# Design review: a minibinder for a Shimia DCC family protein

The target is a thiol-disulfide oxidoreductase of the DCC family from an unclassified Shimia, or possibly one domain of it.

Target sequence: MSDETRVLFNADCPICNAEICHYRAYTKARGLNVAYDDLNSDALSDWKIDPETAARRLHVVKEGKLYVGVAAFVALWSEMPRYRWMAKIVRLPGIWQLSNGVYERILAPWLYRKHLKRSRKA

Starting binder: PPHKERMEYYQRLLREGYEKYGPFGYKAALVVIAIDYAINDPDDDDEDKEYDILIALIVGLILFFFLA

A model of the two together, with the target as the first chain:
């Protein structure tokens, strides 16, 4: 049958967790087939991705295909009627390149640095 | 541990914001959390605050305009 959409996120990141928890509440309330896995839990073993790779970017599996980074956000937003318009906007030429640039060069590295600092203190 | 207590505080802010002001309260709480996490993260004691403040502004701007 149609595969469940799965999201691998870092629940120890306050920003990521708050954003994903909002999406989880929305998808649960609407009965959408989306599951959310914390990379800091045993659920990570099902993804066959090492913990540091998982911490660098958001990962989404949808219809058997793995999406990473901004593409993962687009895949997730496309599942939710309220957020589908954001997926359409981000896919526009120019906006797509800018979004990927900001995420890959600024946001993801910053969050990963904080993840590493958190891991050292644990 | 300080991180766990901080996460619980943030989840409380989000819940209370949503209960009092609905989706707008959640968005406002999320912006506050992003700024607090950038500036006051106890796990990042020897940090360059100016870099983290810049990132918090970028994140806050993104969240404010897109998490509607």
């Amino acid at each position: 049958m149609s595969d469940e959409t799965r999201v691998l996120f870092n629940a120890d990141c306050p920003i990521c967790n708050a954003e994903i928890c909002h999406y989880r509440a929305y998808t649960k309330a609407r009965g959408l087939n989306v599951a959310y896995d914390d990379l800091n839990s045993d659920a990570l073993s099902d993804w066959k991705i090492d913990p540091e790779t998982a911490a660098r970017r958001l990962h989404v599996v949808k219809e058997g295909k793995l999406y990473v980074g901004v593409a993962a956000f687009v895949a997730l937003w496309s599942e939710m009627p309220r957020y589908r318009w954001m997926a359409k906007i981000v896919r526009l030429p120019g906006i797509w390149q800018l979004s990927n640039g900001v995420y890959e060069r600024i946001l993801a590295p910053w969050l990963y640095r904080k993840h590493l600092k958190r891991s050292r203190k644990a | 541990p300080p991180h766990k207590e901080r996460m619980e505080y943030y989840q409380r802010l989000l819940r209370e914001g949503y209960e009092k002001y609905g989706p707008f309260g959640y968005k406002a709480a999320l912006v506050v959390i992003a700024i607090d996490y950038a500036i006051n993260d106890p796990d990042d004691d020897d940090e360059d605050k100016e870099y983290d403040i810049l990132i918090a502004l970028i994140v806050g701007l993104i969240l404010f305009f897109f998490l509607a």

Every structure and binding outcome here comes from computation rather than experiment.

## Round 1: Met7Trp and Ala38Phe

First came Met7Trp with Ala38Phe. Together they badly hurt predicted binding, and the starting design remained the parent. The binder's Met7, in helix 1, had packed against target Asp12, Pro14 and Asn17, and its Ala38, in helix 2, against target Trp110. The variant had no reliable pose. Either large ring might have crowded a site that suited a slimmer side chain.

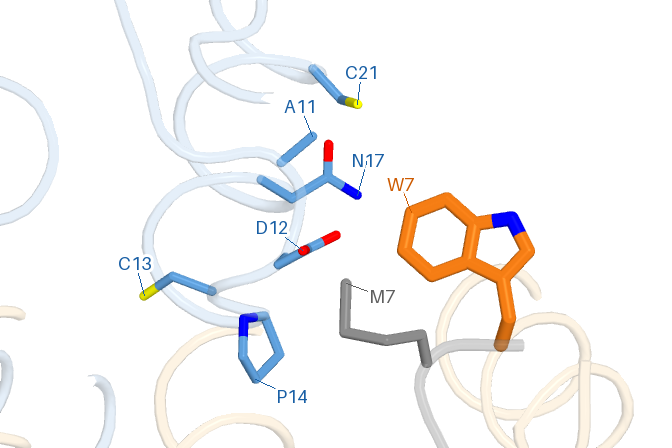
Met7Trp near target Asp12, Pro14 and Asn17, with the old side chain gray, the new one orange and target residues blue. In every panel, a dashed line is a polar contact in that particular model; the text follows the consensus of the predictions, so the two can differ.

## Round 2: Asp43Asn and Glu47Ile

The modelled complex with the Asp43Asn and Glu47Ile variant was about as tight as with the parent, which was kept. In the binder's loop, Asp43 had rested against target Arg118 and Lys121, hydrogen bonding to the latter through its backbone. Asn43 only grazed target Lys117 and Lys121, and binder position 47 made no lasting contact in either form. Neither acid seemed essential.

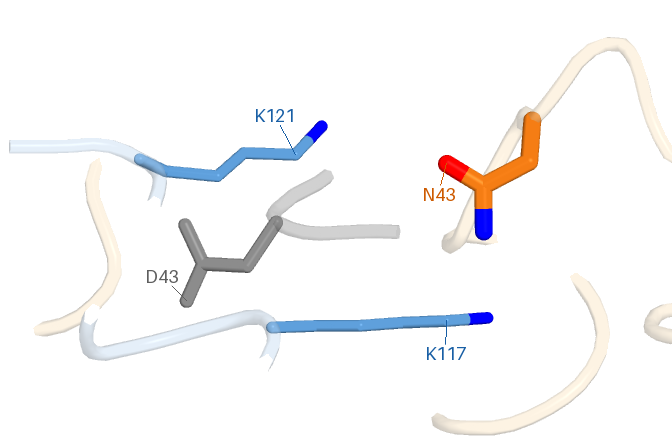
Asp43Asn near target Lys117 and Lys121, with the old binder laid onto the new pose.

## Round 3: Ala38Leu and Phe66His

In terms of predicted binding, Ala38Leu with Phe66His made the binder far inferior to the parent. No trustworthy pose emerged. Leucine added bulk where the binder's Ala38 had met target Trp110, while histidine put a polar ring where its Phe66, in helix 3, had met the greasy target Met86. Either could have been responsible.

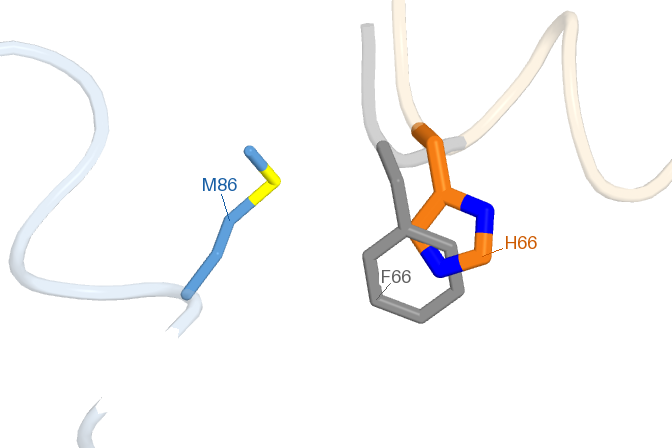
Phe66His near target Met86, with the variant laid onto the parent's pose.

## Round 4: Tyr10His and Pro42Ile

The sequence containing Tyr10His and Pro42Ile was predicted to bind more loosely, and could not be placed with confidence. The binder's Tyr10 had lain against target Pro14, a common pairing of aromatic and proline rings, and the backbone of its Pro42 had hydrogen bonded to target Lys121. A smaller ring or a less constrained loop might explain the loss.

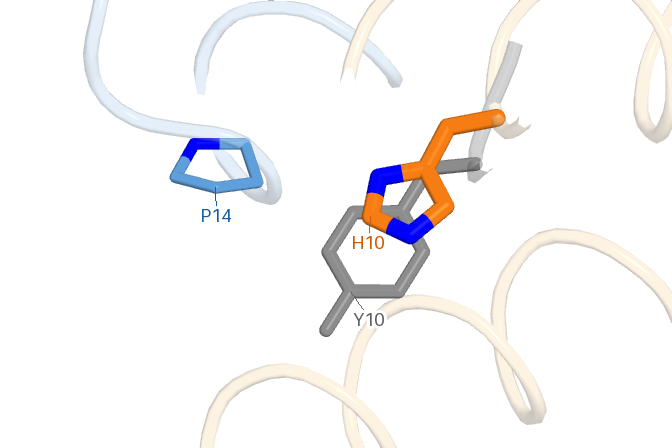
Tyr10His beside target Pro14.

## Round 5: Asp45Phe and Leu67Lys

Given Asp45Phe and Leu67Lys, the model expected diminished binding, so the parent stood. The binder's Asp45 had formed a salt bridge with target Lys121, which phenylalanine could not make. Lysine brought a charge to the binder's tail, where Leu67 had packed on target Tyr23. Both were plausible mismatches, though the pose was too uncertain to confirm either.

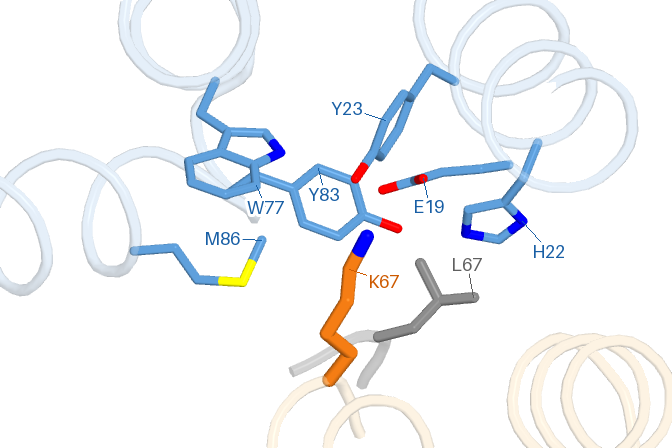
Leu67Lys near target Glu19, His22, Tyr23 and Tyr83, with the variant laid onto the parent's pose.

## Round 6: Tyr37Asp and Asn40Tyr

All told, the Tyr37Asp and Asn40Tyr variant was predicted to bind far more strongly, and it became the parent. In helix 2, the binder's Tyr37 had packed against target Pro14, Ile15 and Lys114, with hydrogen bonds to Lys114 and Arg118. Asp37 still touched Pro14 and formed a salt bridge with Lys114. Binder position 40 had no consistent contact before or after.

Nearby, the binder's Asp44 lost its salt bridges to target Lys114 and Lys117, its Asp41 gained one to Lys117, and its Ile33 reached target Pro14. An acid on the helix may have engaged this basic patch better than one in the loop, but the paired replacements shared the credit.

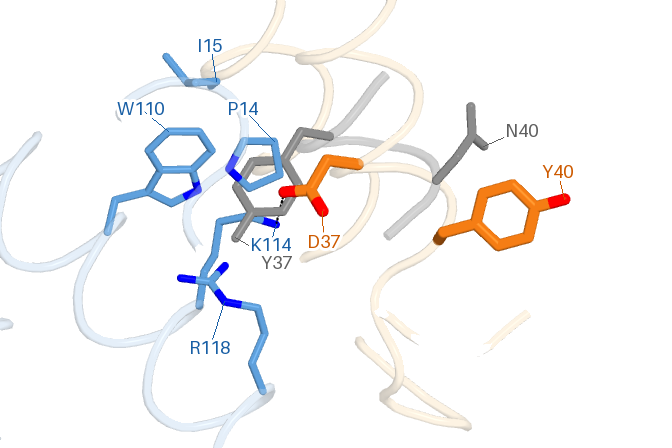
Tyr37Asp and Asn40Tyr near target Pro14, Ile15, Trp110, Lys114 and Arg118.

## Round 7: Met7Thr and Phe66Leu

Next came Met7Thr with Phe66Leu. They greatly hurt predicted binding and were dropped. The binder's Thr7 held none of methionine's contacts, and its His3 lost both a hydrogen bond to the backbone of target Asp12 and its packing on target Pro14. Binder Phe66 had spanned target Trp77, Tyr83 and Met86, whereas Leu66 reached only Met86. Both side chains were perhaps too short.

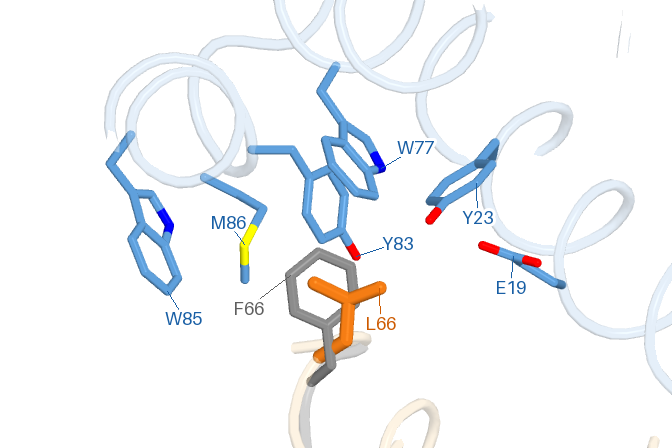
Phe66Leu near target Trp77, Tyr83, Trp85 and Met86.

## Round 8: Met7Asp and Asp46Met

The complex with the Met7Asp and Asp46Met variant was predicted to be much looser than the parent's, with no dependable pose. Aspartate at binder position 7 would bring a short, like-charged side chain toward target Asp12. Methionine at binder position 46 could not keep the salt bridges to target Arg113 and Lys117. Neither explanation was tested alone.

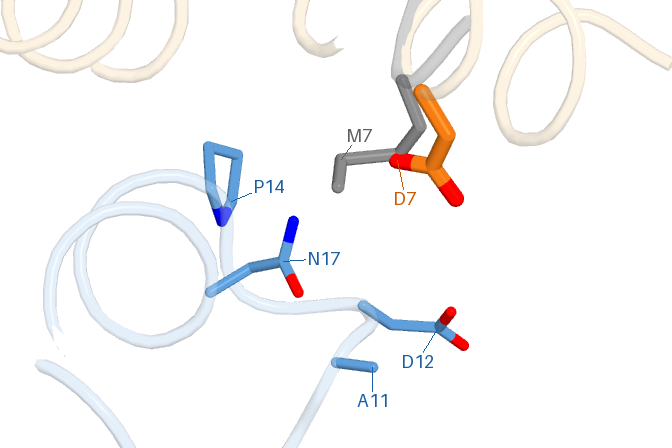
Met7Asp near target Ala11, Asp12, Pro14 and Asn17, with the variant laid onto the parent's pose.

## Round 9: Asp37Tyr and Leu63Lys

For predicted binding, Asp37Tyr with Leu63Lys left the binder far inferior to the parent. Restoring tyrosine removed the acid that had paired with target Lys114. The binder's Leu63, in helix 3, had packed on target Glu19, and a lysine there might have offered a salt bridge. No credible pose showed one, and the second replacement prevented a clean test of the reversal.

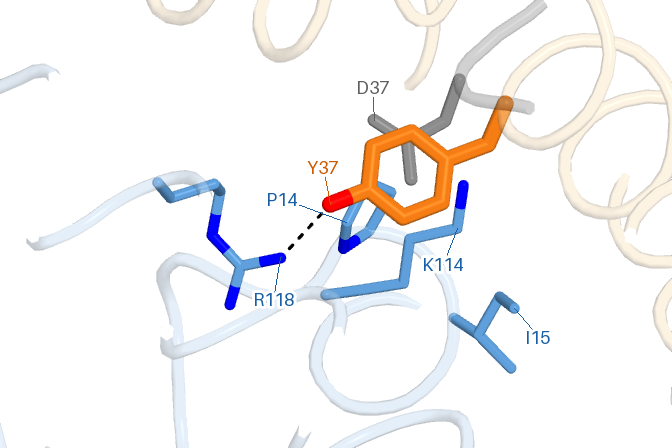
Asp37Tyr near target Pro14, Ile15, Lys114 and Arg118.

## Round 10: Ala34Leu and Leu67Phe

The sequence containing Ala34Leu and Leu67Phe bound much more loosely in the prediction and found no reliable placement. The binder's Ala34 had sat against target Ile15, and its Leu67 among target His22, Tyr23 and Tyr83. Both replacements stayed hydrophobic but added volume, suggesting that at least one site lacked room.

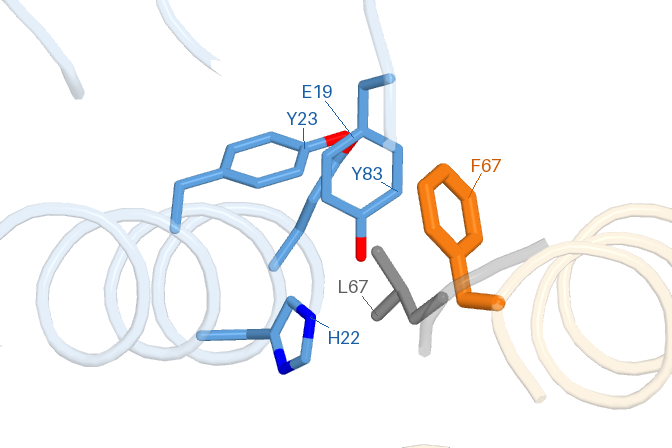
Leu67Phe near target Glu19, His22, Tyr23 and Tyr83, with the variant laid onto the parent's pose.

## Round 11: Asp37Leu and Ile55Phe

Given Asp37Leu and Ile55Phe, the model expected sharply diminished binding, and the parent stayed. Leucine resembled the binder's Asp37 in shape but could not form its salt bridge with target Lys114. Phenylalanine introduced a rigid ring where binder Ile55 had packed on target Trp110. Without a trustworthy pose, lost charge and poor fit both remained possible causes.

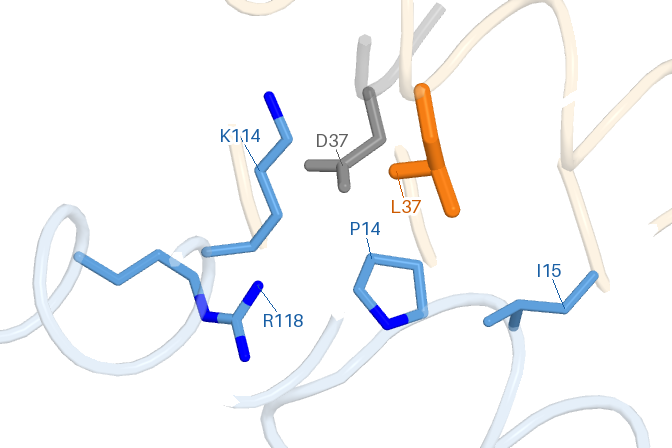
Asp37Leu near target Pro14, Ile15, Lys114 and Arg118.

## Round 12: Tyr26Arg and Asp52Arg

Overall, the Tyr26Arg and Asp52Arg variant was predicted to bind far more weakly. In helix 2, the binder's Arg26 preserved tyrosine's hydrogen bond to the backbone of target Ala18 and its packing on target His22. In helix 3, Asp52 had hydrogen bonded to target Trp110 and paired with target Arg113, but Arg52 made no stable contact. Reversing the charge beside a basic surface was the likelier cause.

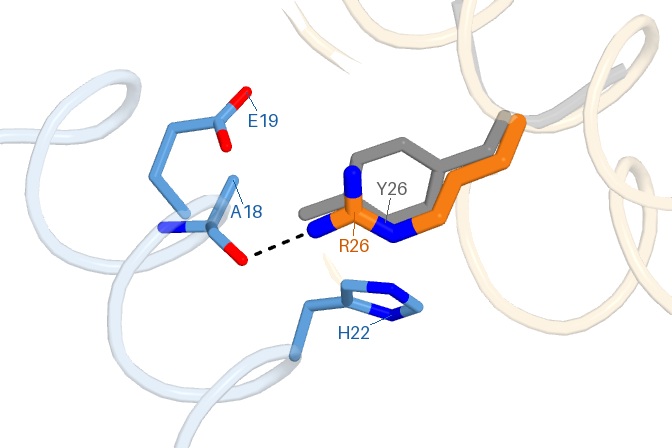
Tyr26Arg near target Ala18, Glu19 and His22, with the old binder laid onto the new pose.

## Round 13: Tyr10Pro and Asp37Glu

Then came Tyr10Pro with Asp37Glu. They severely hurt predicted binding and left the pose unresolved. Proline removed the binder's ring from target Pro14 and probably disrupted helix 1. Glutamate kept the charge that had paired with target Lys114, on a longer side chain. Because proline alone could have explained the loss, this said little about the best length for that acid.

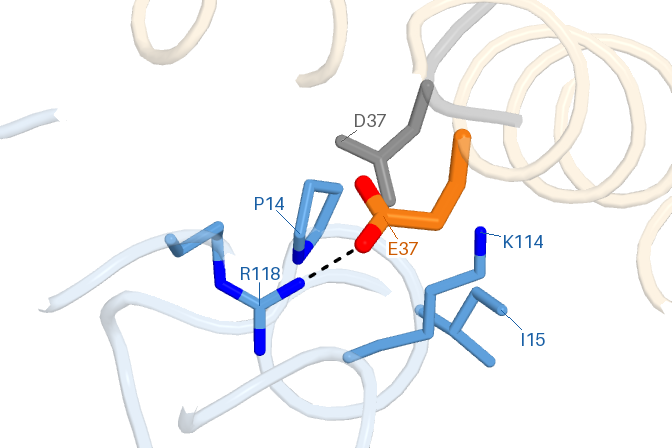
Asp37Glu near target Pro14, Ile15, Lys114 and Arg118.

## Round 14: Ile55Met and Ala68Gln

The modelled complex with the Ile55Met and Ala68Gln variant was tighter, and this design became the parent. The binder's Ile55 had touched only target Trp110, while Met55 also reached Ile106, and binder Tyr51 and Val59 joined the packing on Trp110. A flexible, unbranched chain may have fitted this hydrophobic surface better.

At the binder's C-terminus, Gln68 kept alanine's packing on target Arg82 and its backbone hydrogen bond to target Tyr83, and added a backbone hydrogen bond to Arg82. Either site could have supplied the gain.

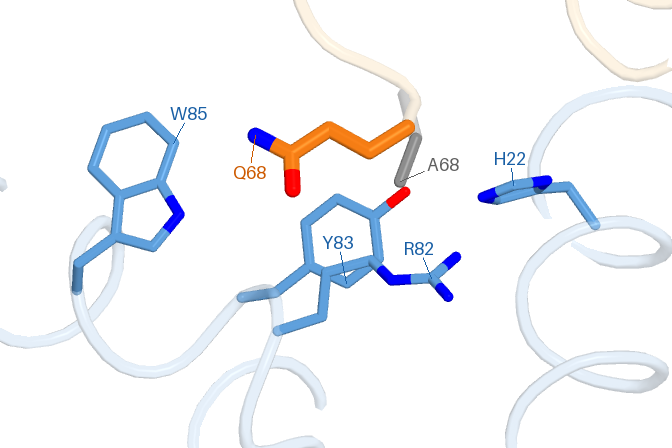
Ala68Gln near target His22, Arg82, Tyr83 and Trp85.

## Round 15: Gln11Phe and Leu14Ile

In terms of expected binding, Gln11Phe with Leu14Ile made the binder far inferior to the parent. In helix 1, its Gln11 had just brushed target Asn17, and its Leu14 had packed on target Ala18. A bulky ring beside a polar residue, or branching close to the helix backbone, might have disturbed this edge, but no convincing pose distinguished the two.

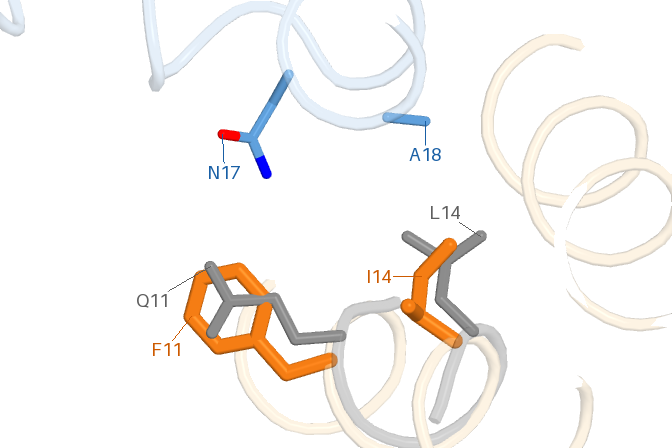
Gln11Phe and Leu14Ile near target Asn17 and Ala18, with the variant laid onto the parent's pose.

## Round 16: Leu30Val and Asp46Pro

The sequence containing Leu30Val and Asp46Pro was predicted to bind with about unchanged tightness and was not carried forward. The binder's Leu30 had packed on target Ala18, which the shorter valine scarcely reached, while its Tyr26 gained a hydrogen bond to the backbone of target His22. Binder Asp46 no longer had a lasting contact in this parent, and proline had none either, which may explain the tolerance.

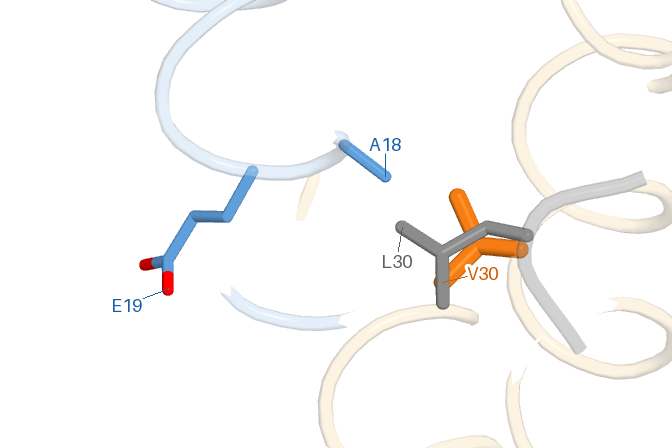
Leu30Val near target Ala18 and Glu19.

## Round 17: Pro23Thr and Phe66Met

Given Pro23Thr and Phe66Met, the model expected improved binding, and the variant became the parent. The binder's Pro23 had made no persistent contact, and Thr23 only skimmed target His22. Binder Phe66 had touched target Trp77, Tyr83, Trp85 and Met86, while Met66 kept just Trp77 and Met86. The binder's Gln68 gained a hydrogen bond to the backbone of target Arg82.

The contacts did not fully explain the gain. Methionine, unlike leucine earlier, still reached Trp77, and its flexibility may have let the tail settle.

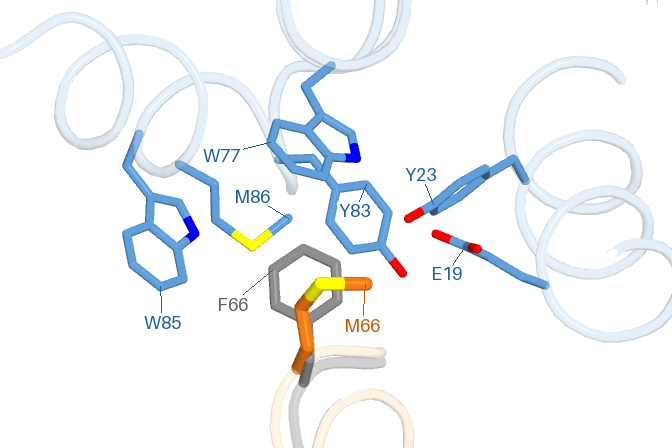
Phe66Met near target Trp77, Tyr83, Trp85 and Met86.

## Round 18: Tyr26Phe and Asp37Gln

All told, the Tyr26Phe and Asp37Gln variant bound far more weakly in the prediction and was set aside. The binder's Phe26 still packed on target Ala18 and His22 but lacked the hydroxyl that had bonded to the Ala18 backbone. Its Gln37 still touched target Pro14 but lost the salt bridge to target Lys114. Some neighboring packing also went, suggesting that one or both polar links helped position the binder.

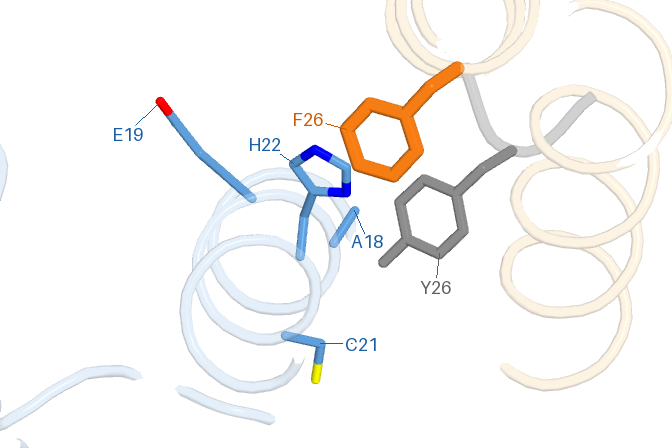
Tyr26Phe near target Ala18, Glu19, Cys21 and His22.

## Round 19: Gln11Asn and Ala56Gly

Consider Gln11Asn with Ala56Gly. They left predicted binding about the same, so the parent was retained. The binder's Asn11 hydrogen bonded to target Asn17, which glutamine had only brushed, while its Gly56 gave up most of alanine's contact with target Trp110. A gain and a loss may have cancelled, or both may have been minor.

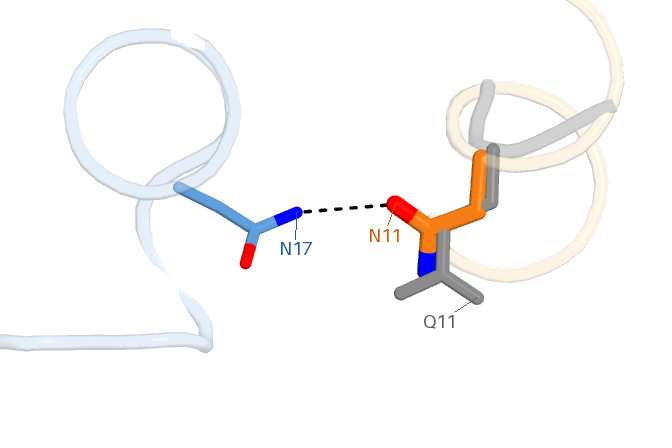
Gln11Asn beside target Asn17.

## The resulting design

The best design came from round 17 and carried Pro23Thr, Tyr37Asp, Asn40Tyr, Ile55Met, Phe66Met and Ala68Gln. It was predicted to bind far better than the starting design, with a confidently modelled interface.

Final binder: PPHKERMEYYQRLLREGYEKYGTFGYKAALVVIAIDDAIYDPDDDDEDKEYDILMALIVGLILFFMLQ

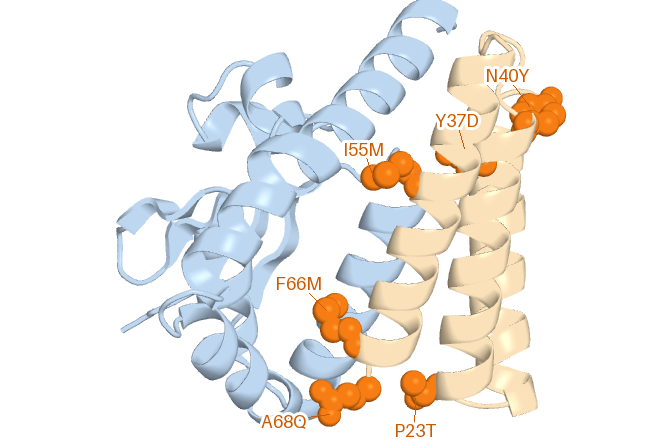
The final complex, with the target pale blue, the binder pale orange and side chains that differ from the start as orange spheres.

## What this target wants from a binder

The predictions favored acids facing the target's basic helix: binder Asp37 against Lys114, and binder Asp48 and Asp52 against Arg113 and Lys117. The binder's loop acids seemed more dispensable.

They also favored closely fitted hydrophobic packing. Binder Tyr51, Met55, Ala56 and Val59 covered target Trp110, and binder Ala34 and Val59 met target Ile15. Along the neighboring target surface from Asp12 to His22, the favored binder residues were His3, a long, flexible Met7, an aromatic Tyr10, Leu14 and a hydrogen-bonding Tyr26. At the far end, binder Met66 lay on target Trp77 and Met86, Leu67 on target Tyr23, and Gln68 hydrogen bonded to target Arg82 and Tyr83.

The predictions argued against extra bulk at binder positions 34 and 38, removing or reversing the charge at 37 or 52, short polar residues or tryptophan at 7, and proline within helix 1. Since every round paired two replacements, each preference remained an inference.